# A minibinder interface on FliL from Paenibacillus larvae

The binder covers a surface of the flagellar protein FliL from *Paenibacillus larvae* that combines strands, an adjoining loop and a helical face. Nothing was assayed: all structures and effects on binding are computed predictions.

The target sequence is: MVKDVTTNLASPGTFVKVSFAFEMDSKKAKADLENLLDSRVKGTIIRTLSDMTAEQVQGSKGQDNLTKTLEKLINDQIKEGKVRQVSITDIVVQ

The starting minibinder, 94 residues long, is: PRLEDVVRWLKAFAALPFDSKEDYVMVAIDFLNKVIRALLRKKKTSSGKEKRAIDTIVGLIRGYIRKLEAGSDKYKQEHRDLIKKVEAVVNANN

Modelled complex:
């Protein structure tokens, strides 16, 4: 399951598009995530990215922090099953 | 940042693709607050003429944020109007 998010980074002159892949452990967990993505999860992605520098978003530590934060958020909110992994599949910084 | 950079940032933001009004408003408010913070930082080392230009631009941006928070359906036109007004202030400051 893949989702693209566009936002600015910490500097107002820098924008990013990040592509995420979500690996779910069941069809029900996937359905729960689809209901969350358009509001709660996307808002958290935007807020987390908006506090990062371009260096951080392109670095492994910043990416790991972002994906770990999303994994915890999603797993705290879905009713059944879990997200097994959140991965970043592409990053475009402009 | 130079005051001309603010116009460039506002135009670049207007060109970003968003899937929905909700996504646009969420990212726009965050972006606009970052622009305000950058302007207020610049104001600390600015001349009296430039300080007044900054105050005017910040006021215009805050006005647009209030319209977004109120759920305006004309937000795209309002963003274009903001660009025109800010551009006029920047040009008059030169």
């Amino acid at each position: 399951m893949v989702k693209d998010v566009t936002t600015n980074l910490a500097s107002p002159g820098t924008f990013v598009k990040v592509s995420f892949a979500f690996e779910m452990d069941s069809k029900k967990a996937k359905a729960d995530l689809e209901n969350l993505l358009d509001s709660r999860v996307k808002g958290t992605i935007i807020r987390t990215l908006s506090d990062m520098t371009a260096e951080q978003v392109q670095g492994s530590k910043g990416q790991d922090n972002l994906t770990k934060t999303l994994e915890k958020l999603i797993n705290d909110q879905i009713k059944e099953g879990k997200v097994r992994q959140v991965s970043i599949t592409d990053i475009v910084v402009q | 940042p130079r005051l001309e950079d603010v116009v460039r940032w506002l135009k670049a933001f207007a060109a970003l693709p968003f899937d929905s009004k909700e996504d646009y408003v969420m990212v726009a408010i965050d972006f606009l607050n970052k622009v305000i913070r950058a302007l207020l930082r610049k104001k600390k080392t600015s001349s009296g003429k430039e300080k007044r230009a900054i105050d005017t631009i910040v006021g215009l941006i805050r006005g647009y944020i209030r319209k977004l928070e109120a759920g305006s359906d004309k937000y795209k036109q309002e963003h274009r109007d903001l660009i025109k007004k800010v551009e006029a202030v920047v040009n008059a400051n030169n």

At the outset, the binder's first helix sets Trp9 against target Pro12 and Gly13, and Phe13 against target Phe15. Its second helix lies across the site, reaching target residues from Lys42 and Ile46 to Ser50 and Ala10.

## The strand surface and the helical face

Round 1 places L16T+F31A on the binder, and predicted binding falls relative to the starting design, which remains the running best. Binder Leu16, in a loop, rests on target Thr6 and Phe15, while Phe31, in the second helix, meets target Pro12 and Phe15. The variant has no reliable modelled placement. Both substitutions remove hydrophobic surface that covered Phe15, a plausible cause, although their effects cannot be separated.

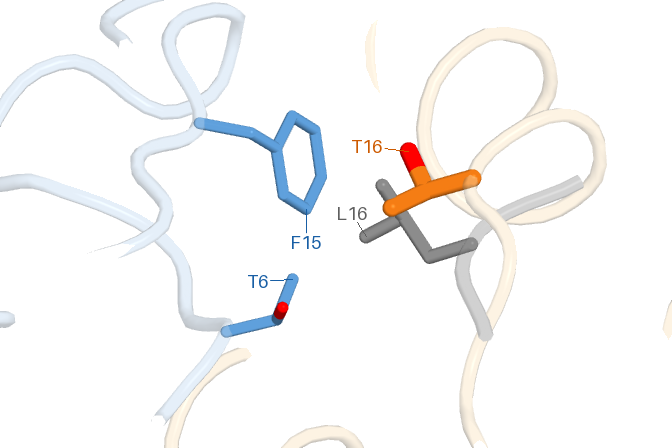
L16T is shown near target Thr6 and Phe15, with the old side chain gray, the new one orange and target residues blue. Dashes in these pictures mark polar contacts in a single prediction; a bond that most other predictions lack is treated as absent in the text.

Round 2 models M26R, which appears to enhance binding. Like methionine, arginine at this second-helix position lies against target Gly43 and Ile46, and elsewhere binder Lys34 gains a hydrogen bond to target Ser50. Arginine's long aliphatic stem may preserve the packing while its charged tip tolerates solvent. M26R is carried forward.

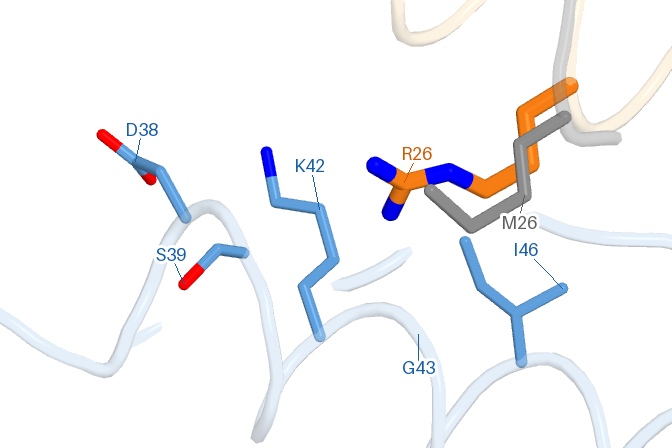
M26R is shown with target Asp38, Ser39, Lys42, Gly43 and Ile46.

D23L, in round 3, merits attention because it is predicted to impair binding severely. Binder Asp23, in the second helix, packs against target Lys42 and forms a salt bridge with it. Leucine cannot pair with that charge, which probably explains why the variant finds no convincing bound arrangement.

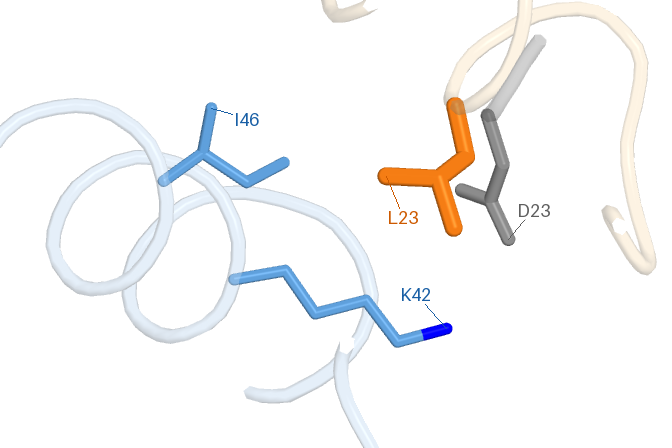
D23L is shown with target Lys42 and Ile46.

Round 4 sets A12M+V27I against the running best, and computed binding is weaker. Binder Ala12, in the first helix, only grazes target Phe15, whereas Val27, in the second, sits against target Thr7 and Ile46. With both enlarged, the binder cannot be placed with confidence. Crowding is possible, but neither substitution can be singled out.

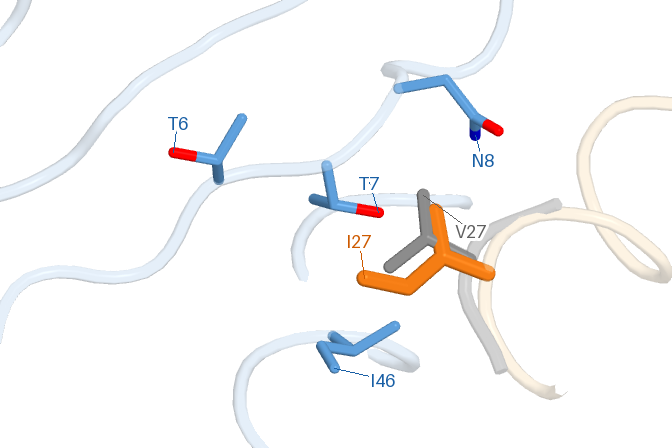
V27I is shown with target Thr6, Thr7, Asn8 and Ile46.

## The rim and the helices behind the interface

Carrying P1M+P17A, the modelled complex of round 5 appears far more stable than the running best. Binder position 1 makes no lasting target contact with either side chain, and loop position 17 merely brushes target Thr6 before and after. Elsewhere, however, target Asn8 gains hydrogen bonds to binder Asp30 and the backbone of Val27. Removing proline's backbone restraint may let the binder settle differently, though neither substitution is tested alone. Both are carried forward.

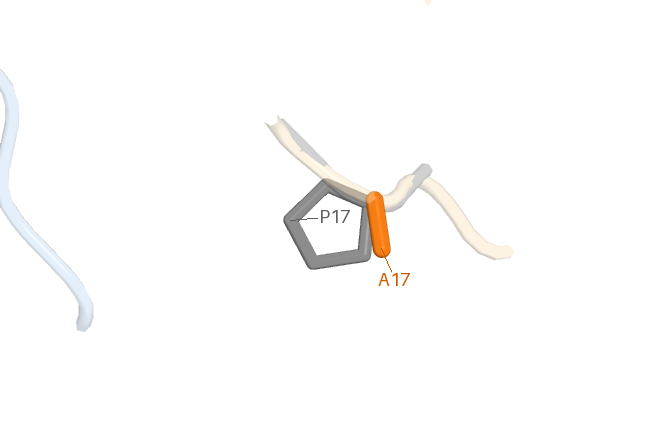
P17A is shown, with no target residue near enough to draw.

Round 6 puts A28G+H79Y on the binder, and predicted binding drops below the running best. These positions, in the second and fourth helices, have no persistent contact with FliL in either form, so contacts do not explain the result. Glycine's low helix propensity is one possible contributor.

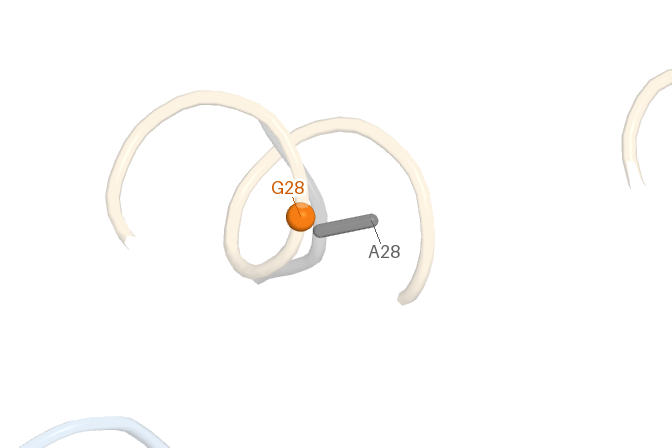
A28G is shown, with no target residue within drawing range.

The substitution modelled in round 7 is T56K, and it appears to impair binding greatly. Neither threonine nor lysine at this third-helix position steadily touches the target. The interface offers no explanation, and an effect on the binder's own fold remains conjecture.

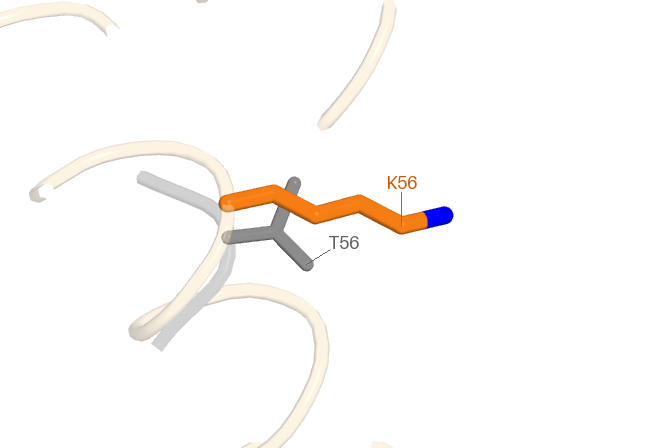
T56K is shown, with no target residue close enough to include.

## The second helix and the surroundings of target Phe15

Round 8 is of interest because D23N+F31Y is predicted to weaken binding sharply. Asparagine removes the charge that binder Asp23 offers to target Lys42, and tyrosine adds a hydroxyl to the ring that rests on target Phe15. No dependable bound structure emerges. Loss of the salt bridge would agree with round 3, but the tyrosine's share is unknown.

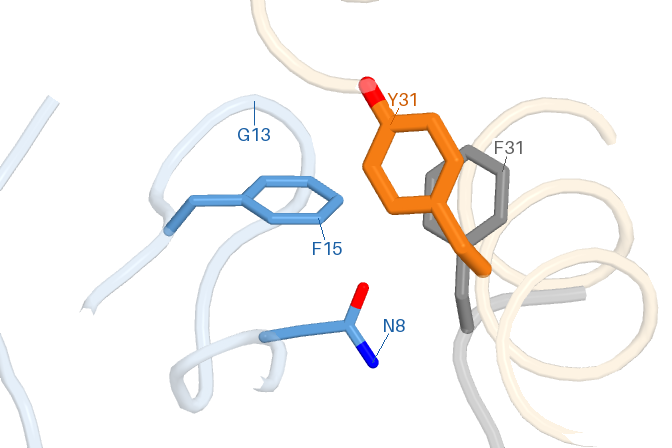
F31Y is shown with target Asn8, Gly13 and Phe15.

In round 9, R26Q+F31L gives much weaker predicted binding than the running best. Binder Gln26 keeps arginine's contact with target Ile46, and Leu31 touches target Pro12 as well as Phe15. Yet the binder shifts, so that its Phe18 leaves target Thr6 and its Val27 backbone loses the hydrogen bond to target Asn8. The smaller side chains may keep their local contacts at the expense of the wider fit.

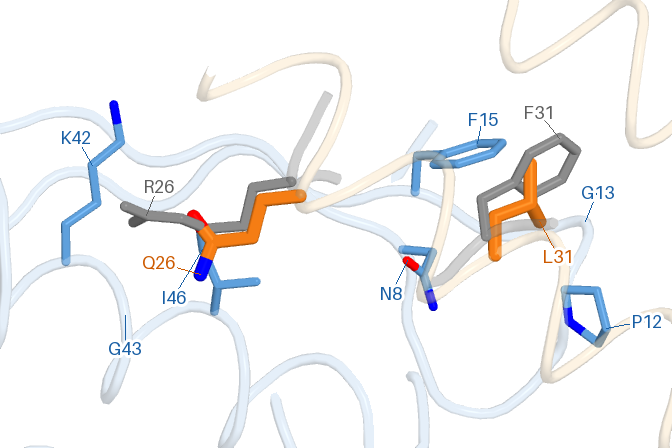
F31L and R26Q are shown with target residues including Pro12, Phe15 and Ile46.

With A12K, the computed complex of round 10 appears far less stable than the running best. Where alanine scarcely reaches target Phe15, binder Lys12 packs against Phe15 and Gln94 and hydrogen-bonds to the target backbone at Gly13 and Gln94. Binder Phe31 also gains contact with target Asn8. However, binder Asp23 loses its salt bridge to target Lys42, Phe18 its contact with target Thr6, and Val27 its backbone bond to target Asn8. In this sequence, the losses seem to outweigh the gains.

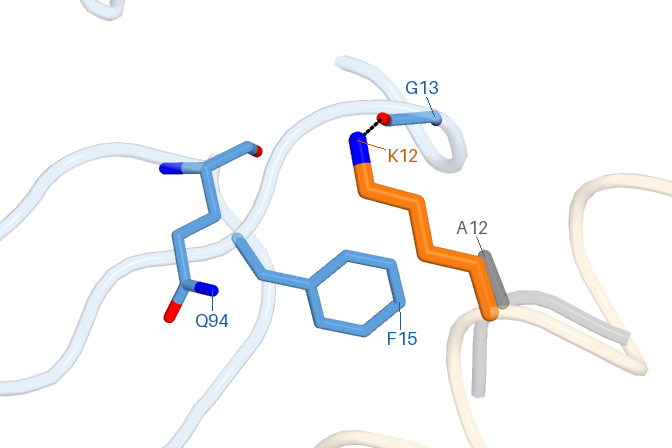
A12K is shown with target Gly13, Phe15 and Gln94.

Round 11 introduces K11R+R26M on the binder, and predicted binding falls far below the running best. Position 11, in the first helix, has no steady target partner as lysine or arginine. Binder Arg26 packs against target Ile46, whereas the restored methionine only skims Gly43 and Ile46. This fits the preference for arginine in round 2, although K11R may contribute.

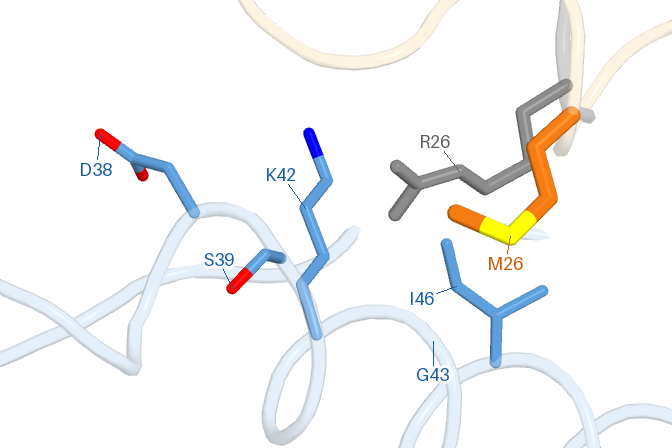
R26M is shown with target Asp38, Ser39, Lys42, Gly43 and Ile46.

## The binder's loop and aromatic contacts

Round 12 models A17E, which appears to impair binding. Glutamate in the binder's loop makes the same marginal contact with target Thr6 as alanine. Binder Phe31 gains packing against target Asn8, but Asp30 and the Val27 backbone lose their hydrogen bonds to it. These are the bonds acquired in round 5, suggesting that the loop influences how the second helix sits.

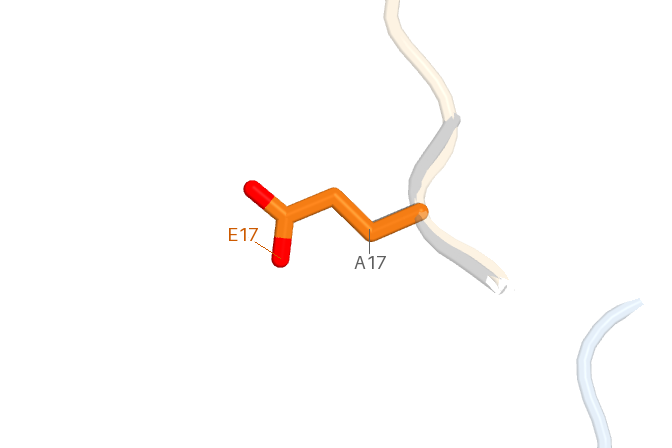
A17E is shown, with no target residue near enough to draw.

W9P+V35M, in round 13, deserves a look because it greatly reduces predicted binding. Binder Trp9 covers target Pro12 and Gly13, while Val35, in the second helix, lightly touches Pro12. The variant's placement is uncertain. Proline both removes a broad aromatic surface and tends to disrupt helices, making it a likely cause, but V35M cannot be excluded.

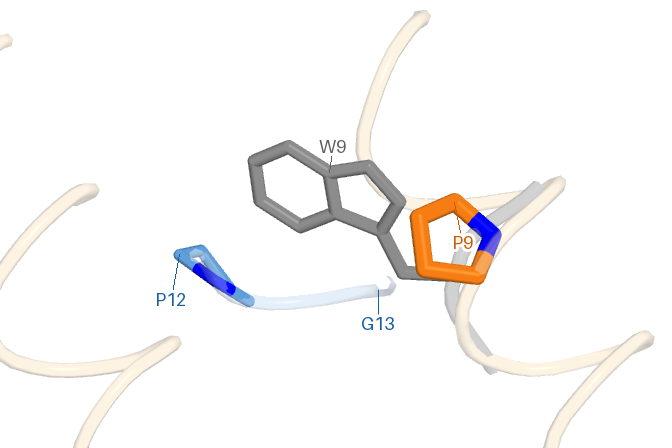
W9P is shown near target Pro12 and Gly13, with the variant superimposed on the earlier design's pose.

Round 14 compares F31L alone with the running best, and computed binding is much weaker. Binder Phe31 lies against target Phe15, whereas the leucine variant yields no trustworthy complex. Leucine is hydrophobic too, so the ring's size and flat shape probably matter. This substitution could by itself account for the decline in round 9.

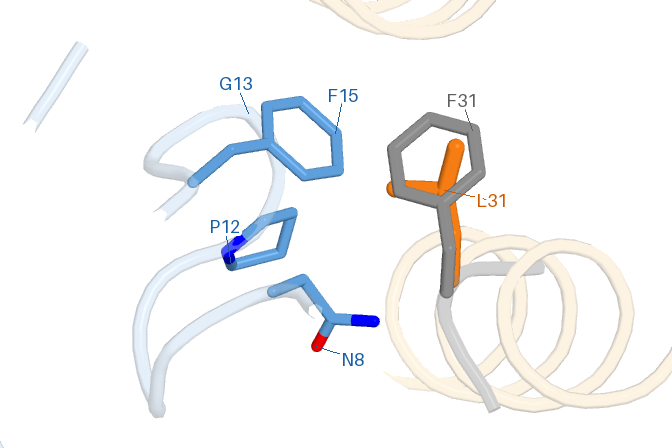
F31L is shown with target Asn8, Pro12, Gly13 and Phe15.

## Polar contacts at the target's strands and loop

Carrying A12K+A17E, the modelled complex of round 15 appears more stable than the running best. Binder Lys12 again replaces alanine's glancing contact with packing against target Phe15 and hydrogen bonds to the target backbone at Gly13 and Gln94. Binder Glu17, like alanine, hardly reaches target Thr6.

Each substitution is unfavorable alone, but together they preserve the salt bridge to target Lys42 and the hydrogen bonds to target Asn8. Their opposite charges may compensate for each other, letting lysine engage without disturbing the second helix, although the contacts do not establish this. Both are carried forward.

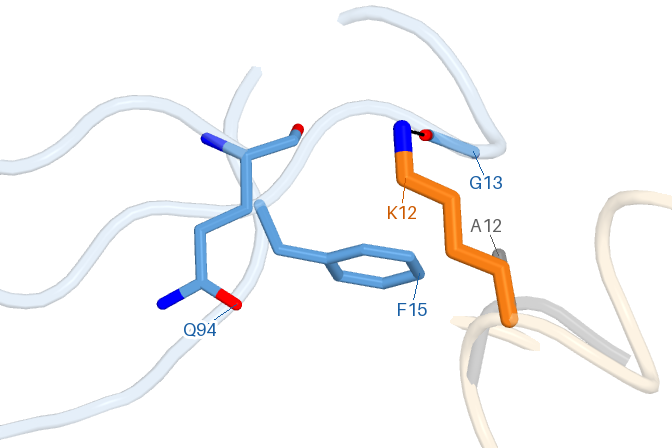
A12K is shown with target Gly13, Phe15 and Gln94.

Round 16 places D30N on the binder, and predicted binding declines from the new running best. Binder Asp30, in the second helix, hydrogen-bonds to target Asn8 and Ser50, while asparagine keeps only the bond to Ser50. The binder's Val27 backbone also loses its bond to Asn8, although Phe31 gains packing there. A carboxylate, accepting hydrogen bonds at either oxygen, may bridge strand and helix better than an amide.

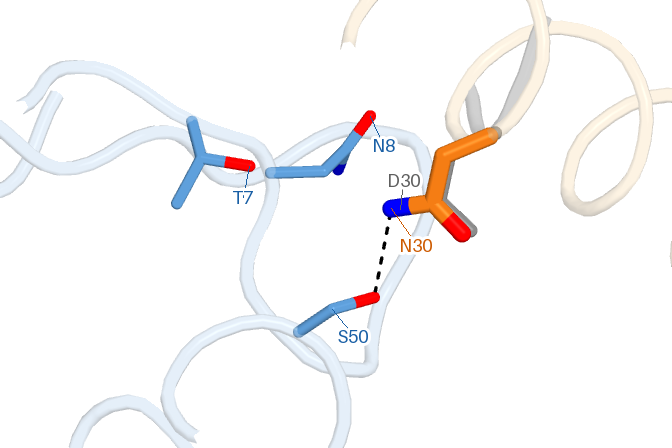
D30N is shown with target Thr7, Asn8 and Ser50.

## The interface as a whole

The best design overall is that of round 15, carrying P1M+A12K+P17E+M26R relative to the start. It is predicted to bind far better than the starting design, and its interface is modelled with confidence.

Its sequence is: MRLEDVVRWLKKFAALEFDSKEDYVRVAIDFLNKVIRALLRKKKTSSGKEKRAIDTIVGLIRGYIRKLEAGSDKYKQEHRDLIKKVEAVVNANN

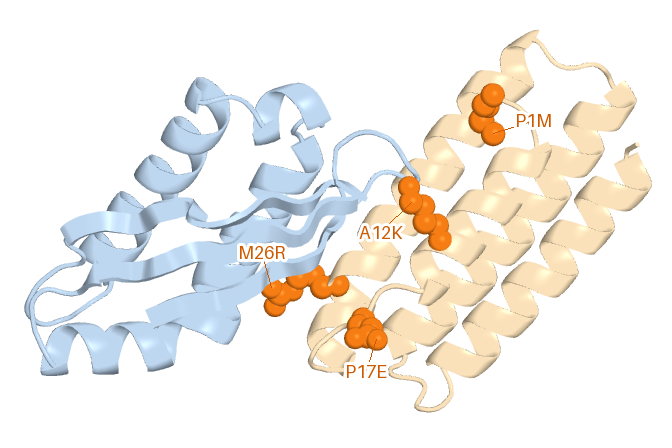
The whole final complex is shown with the target pale blue, the binder pale orange and side chains that differ from the start as orange spheres.

The predictions favor aromatic and hydrophobic cover over the target's strands and loop. Binder Trp9 lies on target Pro12 and Gly13, binder Phe13, Leu16 and Phe31 surround target Phe15, and binder Phe18 and Val27 meet target Thr6 and Thr7, respectively. Toward the helical face, they favor aspartate at binder position 23 for target Lys42, arginine at 26 over target Ile46, and aspartate at 30 linking target Asn8 and Ser50, with binder Lys34 also bonding to Ser50. Lysine at binder position 12 and glutamate at 17 are favored as a pair, but not singly.

The predictions argue against shrinking binder Phe31, neutralizing Asp23 or Asp30, and, less certainly, placing proline or glycine in the interface helices. Positions away from the target are not necessarily free to vary, as T56K shows. New contacts appear worthwhile when they leave the existing bonds to target Asn8 and Lys42 intact.